Substitutions in a nanobody directed against a RelE/ParE family toxin

The starting design was a 120-residue nanobody modelled against a bacterial RelE/ParE family toxin from a type II toxin-antitoxin system. All structures and binding outcomes described here were computed rather than measured.

Target sequence: MPPRPLQITAFTRPNSKFAKMVRRLPSRMQRELERVIDELCAGELAPGRNLERLRIGDNFYSVRLNRNFRFVFSILDDGIGWAIAVGPHDTAYEVAERSQQ

Starting nanobody: QVQLQESGGGLVQAGGSLRLSCAASGSIRVFLDMGWYRQAPGKQRELVAHSTIDGRTNYADSVKGRFTISRDNAKNTVYLQMNSLKPEDTAVYYCNADQWLVQSGDEDYWGQGTQVTVSS

The predicted pose of the binder on its target:
């Protein structure tokens, strides 16, 4: 059973670290990130996004951009999203883990 | 590609109140921050009030306690409630929005402005 859609009202402006990660993505993955953010805020994730709650962090989640790329974000109590990391699977999770230290 | 439409300006006597509205439309993403600036003749444009998408606010010292910014994220609309108006509040008030786009970065948008005139 897929998880119920998260209610994300909006994302905060990304910090410079996240913005750098985005600029390093291929243009195709940048477009896919835009789509995923739109899907999250609409509460209608496309099939295959594989939304997961992560064990690290305070309300950290991940979704797939494709089979190789992940977007990691967190959600505050008021439904505002915080972008944490984006990139290849291992890189994205390593960045997310370091953000906890 | 974001259009801003201000409303609510006009002429009011000192001590009165006005409520400005600004609705954003067009190619809106979910990183949109909005605010109000003003410019009196012969002066630089100055920040009046700013609201981030997550609800954090910032005010110019000259308006703290008198003006309140609020927003309705579902409508992408920001409001400025202006109370206890003074003649020095007379200016053209501009709505500002900025957003971060994944591919192009920061983009700023401005409305055409609405005149607020406070008579003594």
């Amino acid at each position: 059973m897929p998880p119920r859609p998260l209610q994300i009202t909006a994302f905060t402006r990304p910090n410079s670290k996240f913005a750098k990660m985005v600029r390093r993505l291929p243009s195709r993955m940048q477009r896919e990130l835009e789509r995923v953010i739109d899907e999250l805020c609409a509460g209608e994730l496309a099939p295959g996004r594989n939304l997961e709650r992560l064990r690290i962090g305070d309300n950290f989640y991940s979704v797939r951009l494709n089979r190789n790329f992940r977007f990691v974000f967190s959600i505050l109590d008021d439904g505002i999203g915080w972008a944490i990391a984006v990139g290849p699977h291992d890189t994205a999770y390593e960045v997310a883990e370091r953000s906890q230290q | 590609q974001v259009q801003l439409q201000e409303s609510g300006g006009g002429l009011v006597q000192a001590g009165g109140s006005l409520r400005l509205s600004c609705a954003a439309s067009g190619s809106i993403r979910v990183f949109l921050d909005m605010g109000w600036y003003r410019q009196a003749p012969g002066k630089q444009r100055e920040l009046v009030a700013h609201s981030t998408i997550d609800g954090r606010t910032n005010y110019a010292d000259s308006v703290k306690g008198r003006f309140t910014i609020s927003r309705d994220n579902a409508k992408n609309t920001v409001y400025l409630q202006m109370n206890s108006l003074k003649p020095e509040d007379t200016a053209v008030y501009y709505c500002n929005a900025d957003q971060w786009l994944v591919q192009s970065g920061d983009e700023d948008y401005w409305g055409q402005g609405t005149q607020v005139t406070v008579s003594s």

Residues are numbered sequentially along each chain, without an antibody scheme, and belong to the nanobody unless assigned to the target or toxin.

The nanobody sat across a toxin loop and the neighbouring helices. In CDR1, R29 formed a salt bridge with toxin D38, while V30 and F31 lay against the loop around toxin F11. I53 and D54 of CDR2 touched the same loop. D33 of CDR1 joined D98 and D106 of CDR3 in pairing with toxin R13, and W100, V102 and Q103 extended the interface over the helices. Each mutant was compared with its parent, the best design up to that point.

The first mutant carried I28K, at a CDR1 position that made no consistent contact with the target. It was a far better predicted binder and became the parent. K28 rested against toxin D38, where a positive charge probably suited the acidic surface, although no salt bridge was seen. The loop also resettled, with V30 leaving toxin A10, F11 and C41 for T9, and R29 reaching toxin I37, so the gain may have extended beyond the lysine itself.

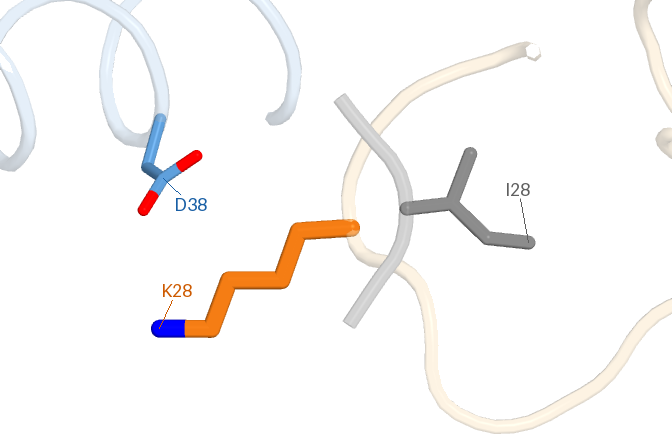
I28K beside toxin D38, with the old binder laid onto the new pose; the old side chain is gray, the new one orange and target residues blue. These views use one predicted model apiece and draw its polar contacts as dashes; the discussion ignores those that don't recur across predictions.

D106L replaced one of the aspartates that formed salt bridges with toxin R13. The substitution was predicted to impair binding. Leucine still lay against the arginine, but nonpolar contact was apparently a poor exchange for a complementary charge.

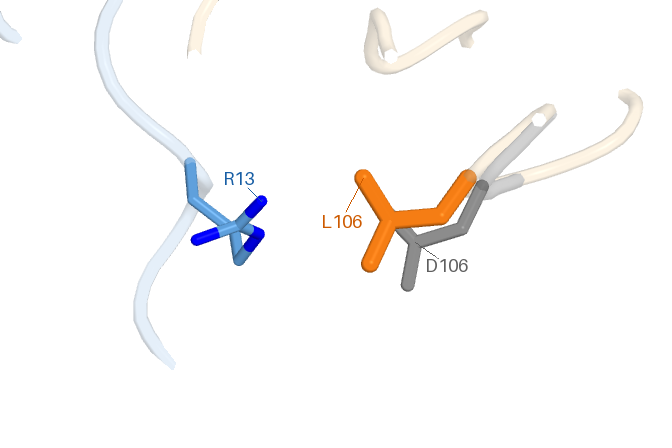
D106L with toxin R13.

In CDR3, W100 lay against toxin P14, and the next mutant carried W100M. This was a much poorer predicted binder, for which no reliable pose was obtained. A broad, rigid indole ring makes a good partner for proline, and a narrow, flexible methionine probably could not provide the same support.

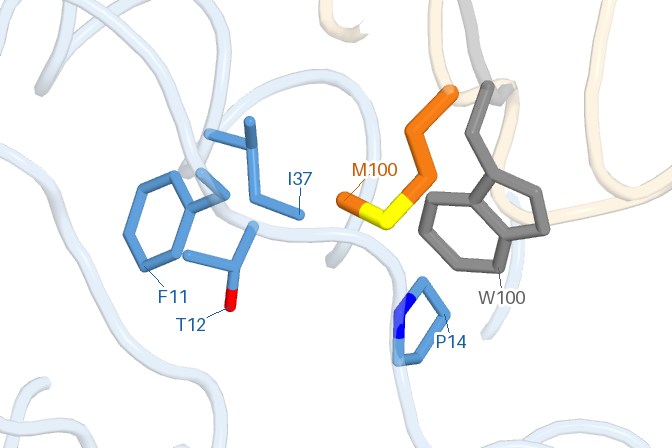
W100M with toxin F11, T12, P14 and I37.

D54F, Q103M and D108H were then introduced together. D54 only grazed toxin D78, Q103 touched and hydrogen-bonded to toxin Q30, and D108 had no regular partner on the target. The combination was predicted to improve binding and became the parent. F54 packed against toxin T12 and I80, while M103 lay along toxin Q30 and R31 and made a backbone hydrogen bond to toxin E34. H108 stayed out of steady contact. Added nonpolar packing and the removal of an acid near toxin D78 were plausible reasons, but no single substitution could be credited.

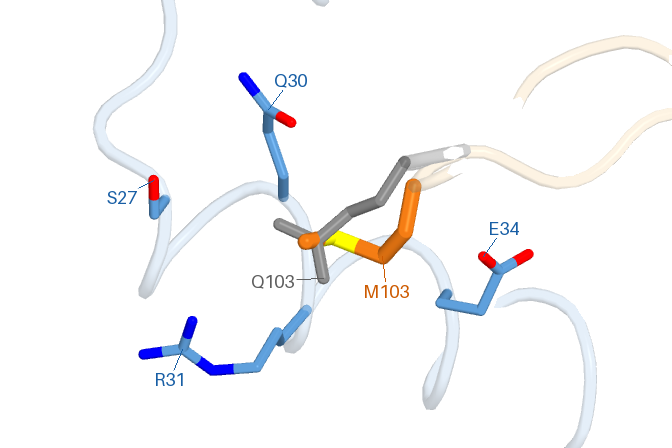
Q103M with toxin S27, Q30, R31 and E34.

L101Q put a polar amide in place of a CDR3 leucine that rested on toxin E34. The mutant was a poorer predicted binder. Glutamine touched the same residue, so the contacts did not explain the difference.

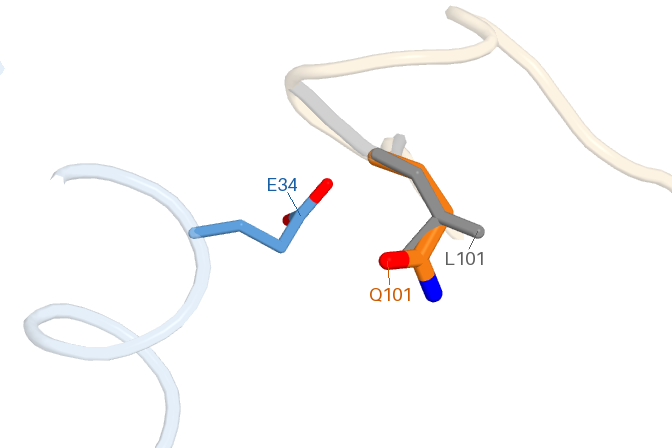
L101Q with toxin E34.

R29T altered a well-connected CDR1 residue, which formed salt bridges with toxin E34 and D38 and packed against toxin I37 and C41. It was predicted to impair binding severely. Threonine made no lasting contact, and K28 and L101 also lost their hold on the acidic helix. A short, neutral side chain presumably lacked both the reach and the charge to anchor this region.

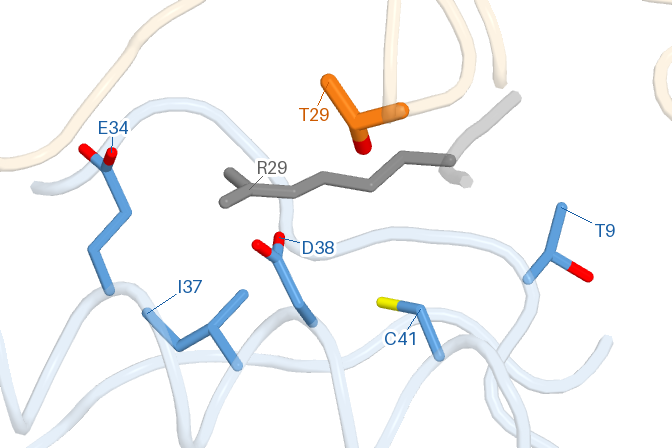
R29T with toxin T9, E34, I37, D38 and C41.

Another mutant combined L32Q in CDR1 with I53V and F54W in CDR2. In the parent, L32 touched toxin R13, I53 touched toxin I80, and F54 lay on toxin T12 and I80. The result was a poorer predicted binder. Q32 kept its contact and added a hydrogen bond to the backbone of toxin F11, but V53 only brushed the surface and W54 traded toxin I80 for L76. K28, R29 and V30 each lost a contact too. Looser packing around toxin I80 may have outweighed the new hydrogen bond, though the three effects could not be separated.

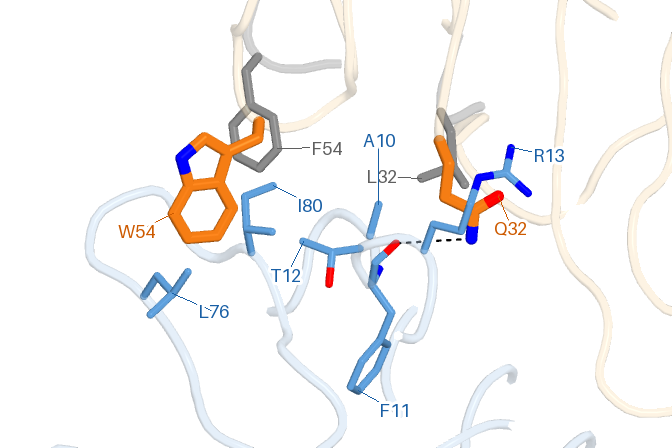
F54W and L32Q with toxin A10, F11, T12, R13, L76 and I80.

I53W enlarged the CDR2 residue that packed against toxin I80. This substitution was predicted to impair binding greatly, and the complex could not be modelled with confidence. The space beside the toxin loop may have been too tight for an indole ring.

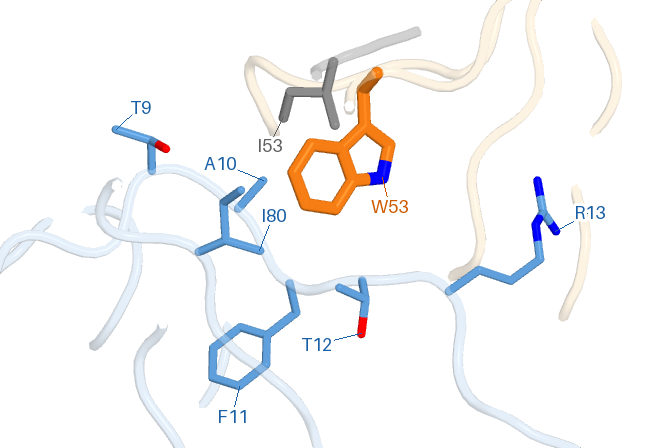
I53W with toxin T9, A10, F11, T12, R13 and I80.

L32T, L101Q and M103R were tested as a group. The original side chains lay against toxin R13, toxin E34, and toxin Q30 and R31, respectively. Together they gave a far poorer predicted binder. T32 made only glancing contacts, Q101 had no steady partner, and R103 brought its positive charge close to that of toxin R31. Although W100 gained packing, R29 lost its salt bridge with toxin E34, and K28 and V102 lost interactions as well. Charge repulsion probably contributed, but L101Q had already been unfavorable alone.

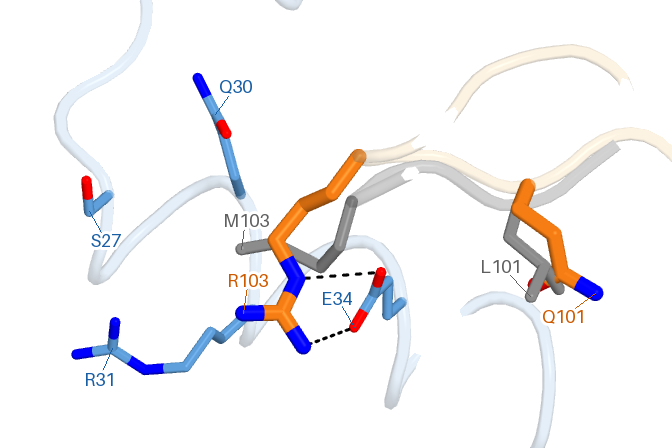
M103R and L101Q with toxin S27, Q30, R31 and E34.

The next combination was V30A, L32Q and D98N. V30 packed on toxin T9 and shared a backbone-to-backbone hydrogen bond with it, L32 touched toxin R13, and D98 formed a salt bridge with that arginine. Predicted binding was essentially unchanged, and the parent was retained. A30 preserved both interactions, Q32 again hydrogen-bonded to the backbone of toxin F11, and framework residue N73 reached toxin T9. N98 scarcely touched the arginine. Either its salt bridge was dispensable or gains elsewhere offset the loss.

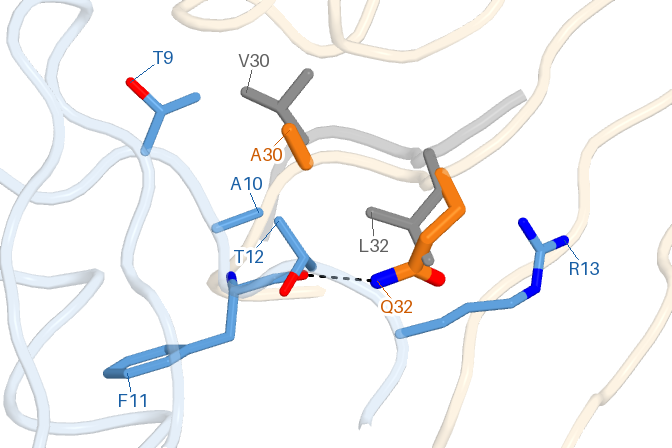
L32Q and V30A with toxin T9, A10, F11, T12 and R13.

D33E, V102N and D106A changed two parts of the interface at once. Both aspartates paired with toxin R13, while V102 nestled among toxin Q30, L33 and E34 and made a backbone hydrogen bond to that glutamate. A large impairment of binding was predicted, with no dependable pose. Lengthening one acid, removing another and placing an amide against a partly nonpolar patch could each have been responsible.

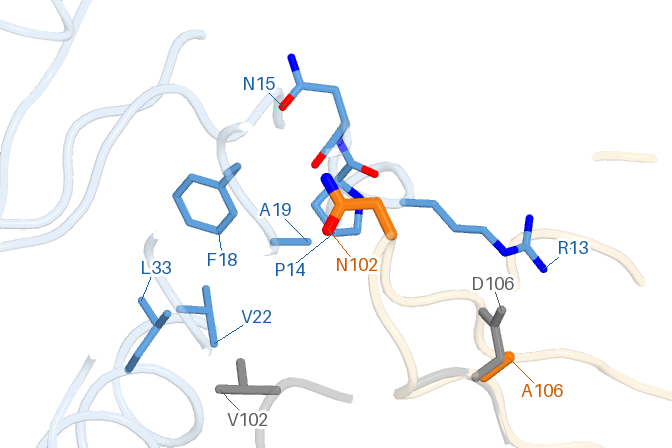
V102N and D106A, laid onto the parent's pose, with toxin R13, P14, N15, F18, A19, V22 and L33.

L32T was also made alone, shortening the side chain that lay against toxin R13. It yielded a poorer predicted binder. Threonine merely skimmed toxin F11 and R13. Since glutamine had maintained the contact in other mutants, reach seemed to matter more here than a purely nonpolar character.

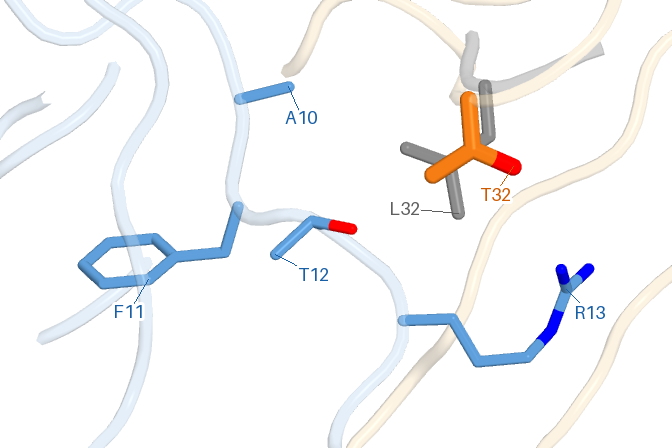
L32T with toxin A10, F11, T12 and R13.

K28I restored the starting isoleucine in place of the lysine beside toxin D38. The reversion was predicted to impair binding sharply, and no trustworthy pose emerged. This agreed with the first mutant and suggested that the charge near the acidic helix still mattered after the changes in CDR2 and CDR3.

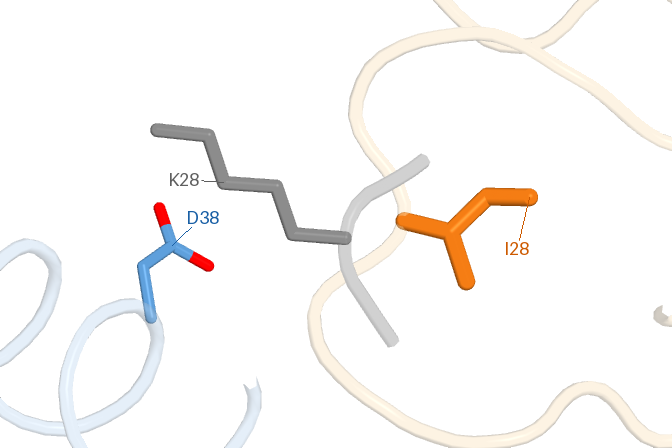
K28I, laid onto the parent's pose, with toxin D38.

R29M exchanged the arginine that bridged toxin E34 and D38 for a long, uncharged side chain. The mutant was a far poorer predicted binder, and its placement was uncertain. Methionine could in principle pack against toxin I37 and C41, so the result implied that length without charge was insufficient.

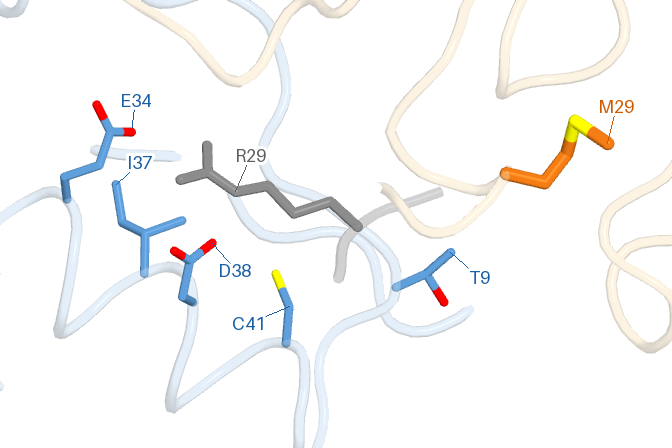
R29M, laid onto the parent's pose, with toxin T9, E34, I37, D38 and C41.

R29K placed a different basic residue between the same two toxin acids. It was predicted to impair binding, though less than threonine or methionine. Lysine kept the salt bridge with toxin D38 and the contact with toxin C41 but lost toxin E34 and I37, and K28 slipped away from toxin D38. Arginine's broad guanidinium group was probably better able to engage both acids at once.

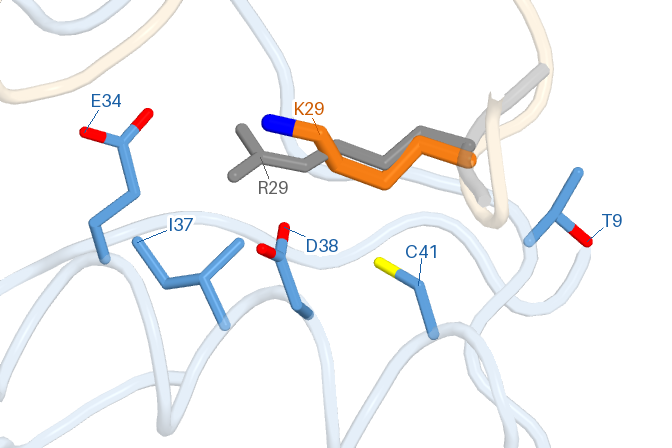
R29K with toxin T9, E34, I37, D38 and C41.

V30G removed the CDR1 side chain that packed on toxin T9, at a position also hydrogen-bonded to T9 through the backbone. This mutant was a better predicted binder and became the parent. The hydrogen bond survived, while the packing was lost, as was the contact between L101 and toxin E34. The contacts alone did not account for the gain. Glycine may have relieved crowding or allowed a more favorable backbone conformation.

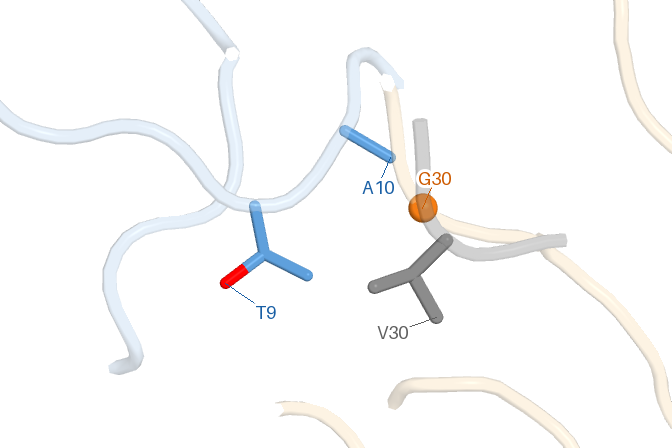
V30G with toxin T9 and A10.

In this parent, R29 kept its salt bridges and packing and also hydrogen-bonded to the backbone of toxin E34. Replacing it with an aromatic residue, R29Y, was predicted to impair binding drastically and left no convincing pose. Like threonine and methionine, tyrosine offered no positive charge to the two acids, which was the likely common cause.

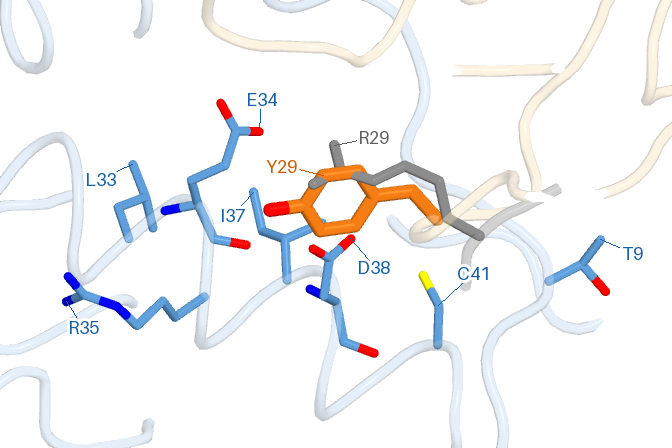
R29Y, laid onto the parent's pose, with toxin T9, L33, E34, R35, I37, D38 and C41.

G30L added a bulky side chain where glycine met toxin T9 only through its backbone hydrogen bond. The mutant proved a poorer predicted binder. Leucine kept the bond and packed on toxin T9, and L101 regained toxin E34, so more contact was not in itself helpful. With glycine favored over both valine and leucine, the position appeared to prefer minimal bulk or greater backbone freedom.

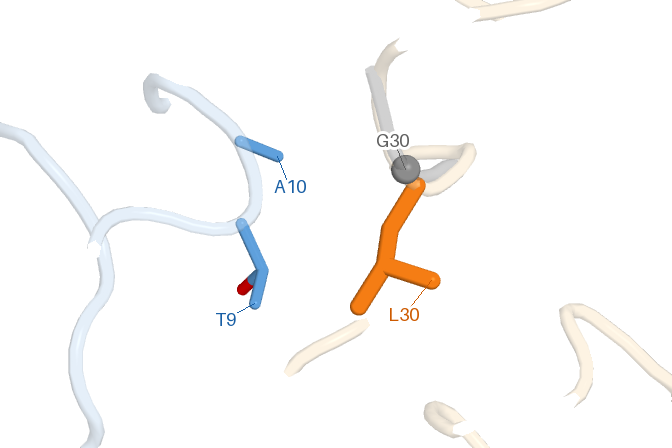
G30L with toxin T9 and A10.

I53R, D98G and V102T were combined in one mutant. I53 packed against toxin T9 and I80, D98 paired with toxin R13, and V102 sat among toxin Q30, L33 and E34. The set was predicted to impair binding heavily, and no pose could be assigned with confidence. Two nonpolar contact residues had become charged or polar and an acid had been removed, but their shares of the loss were unknown.

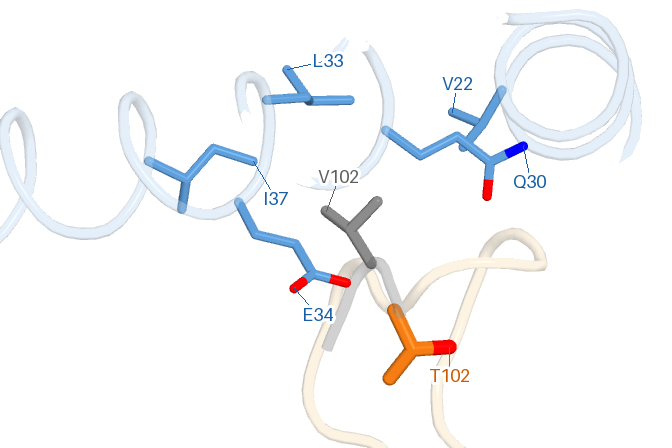
V102T with toxin V22, Q30, L33, E34 and I37.

The best design overall was the V30G mutant, which differed from the start by I28K, V30G, D54F, Q103M and D108H. It was a far better predicted binder than the starting nanobody, and its interface was modelled with confidence.

Final nanobody: QVQLQESGGGLVQAGGSLRLSCAASGSKRGFLDMGWYRQAPGKQRELVAHSTIFGRTNYADSVKGRFTISRDNAKNTVYLQMNSLKPEDTAVYYCNADQWLVMSGDEHYWGQGTQVTVSS

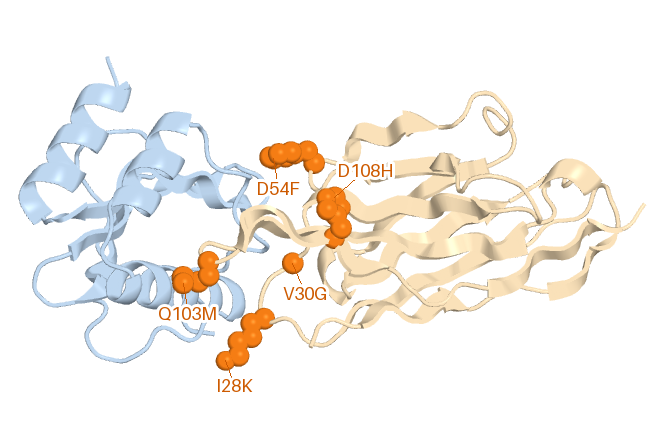
The whole final complex, with the target pale blue, the binder pale orange and the side chains that differ from the start shown as orange spheres.

The predictions favored a binder that matched two oppositely charged parts of the toxin. The acidic helix bearing toxin E34 and D38 called for arginine at position 29, with lysine beside it at 28. Toxin R13 was best met by the aspartates at 33, 98 and 106, with leucine at 32 lying against it. Of these acids, only D106 was tested alone, and D98 could be replaced in one combination without net cost.

Around these charges, the predictions favored tryptophan at 100 against toxin P14, isoleucine at 53 against toxin I80, leucine at 101, and glycine at 30, where the backbone bonded to toxin T9. Nonpolar F54, V102 and M103 completed the interface, although their support came only from combined substitutions. The changes to avoid were loss of positive charge at 28 or 29, loss of the acid at 106 or the ring at 100, a short side chain at 32, extra bulk at 30 or 53, and probably a positive charge at 103 beside toxin R31.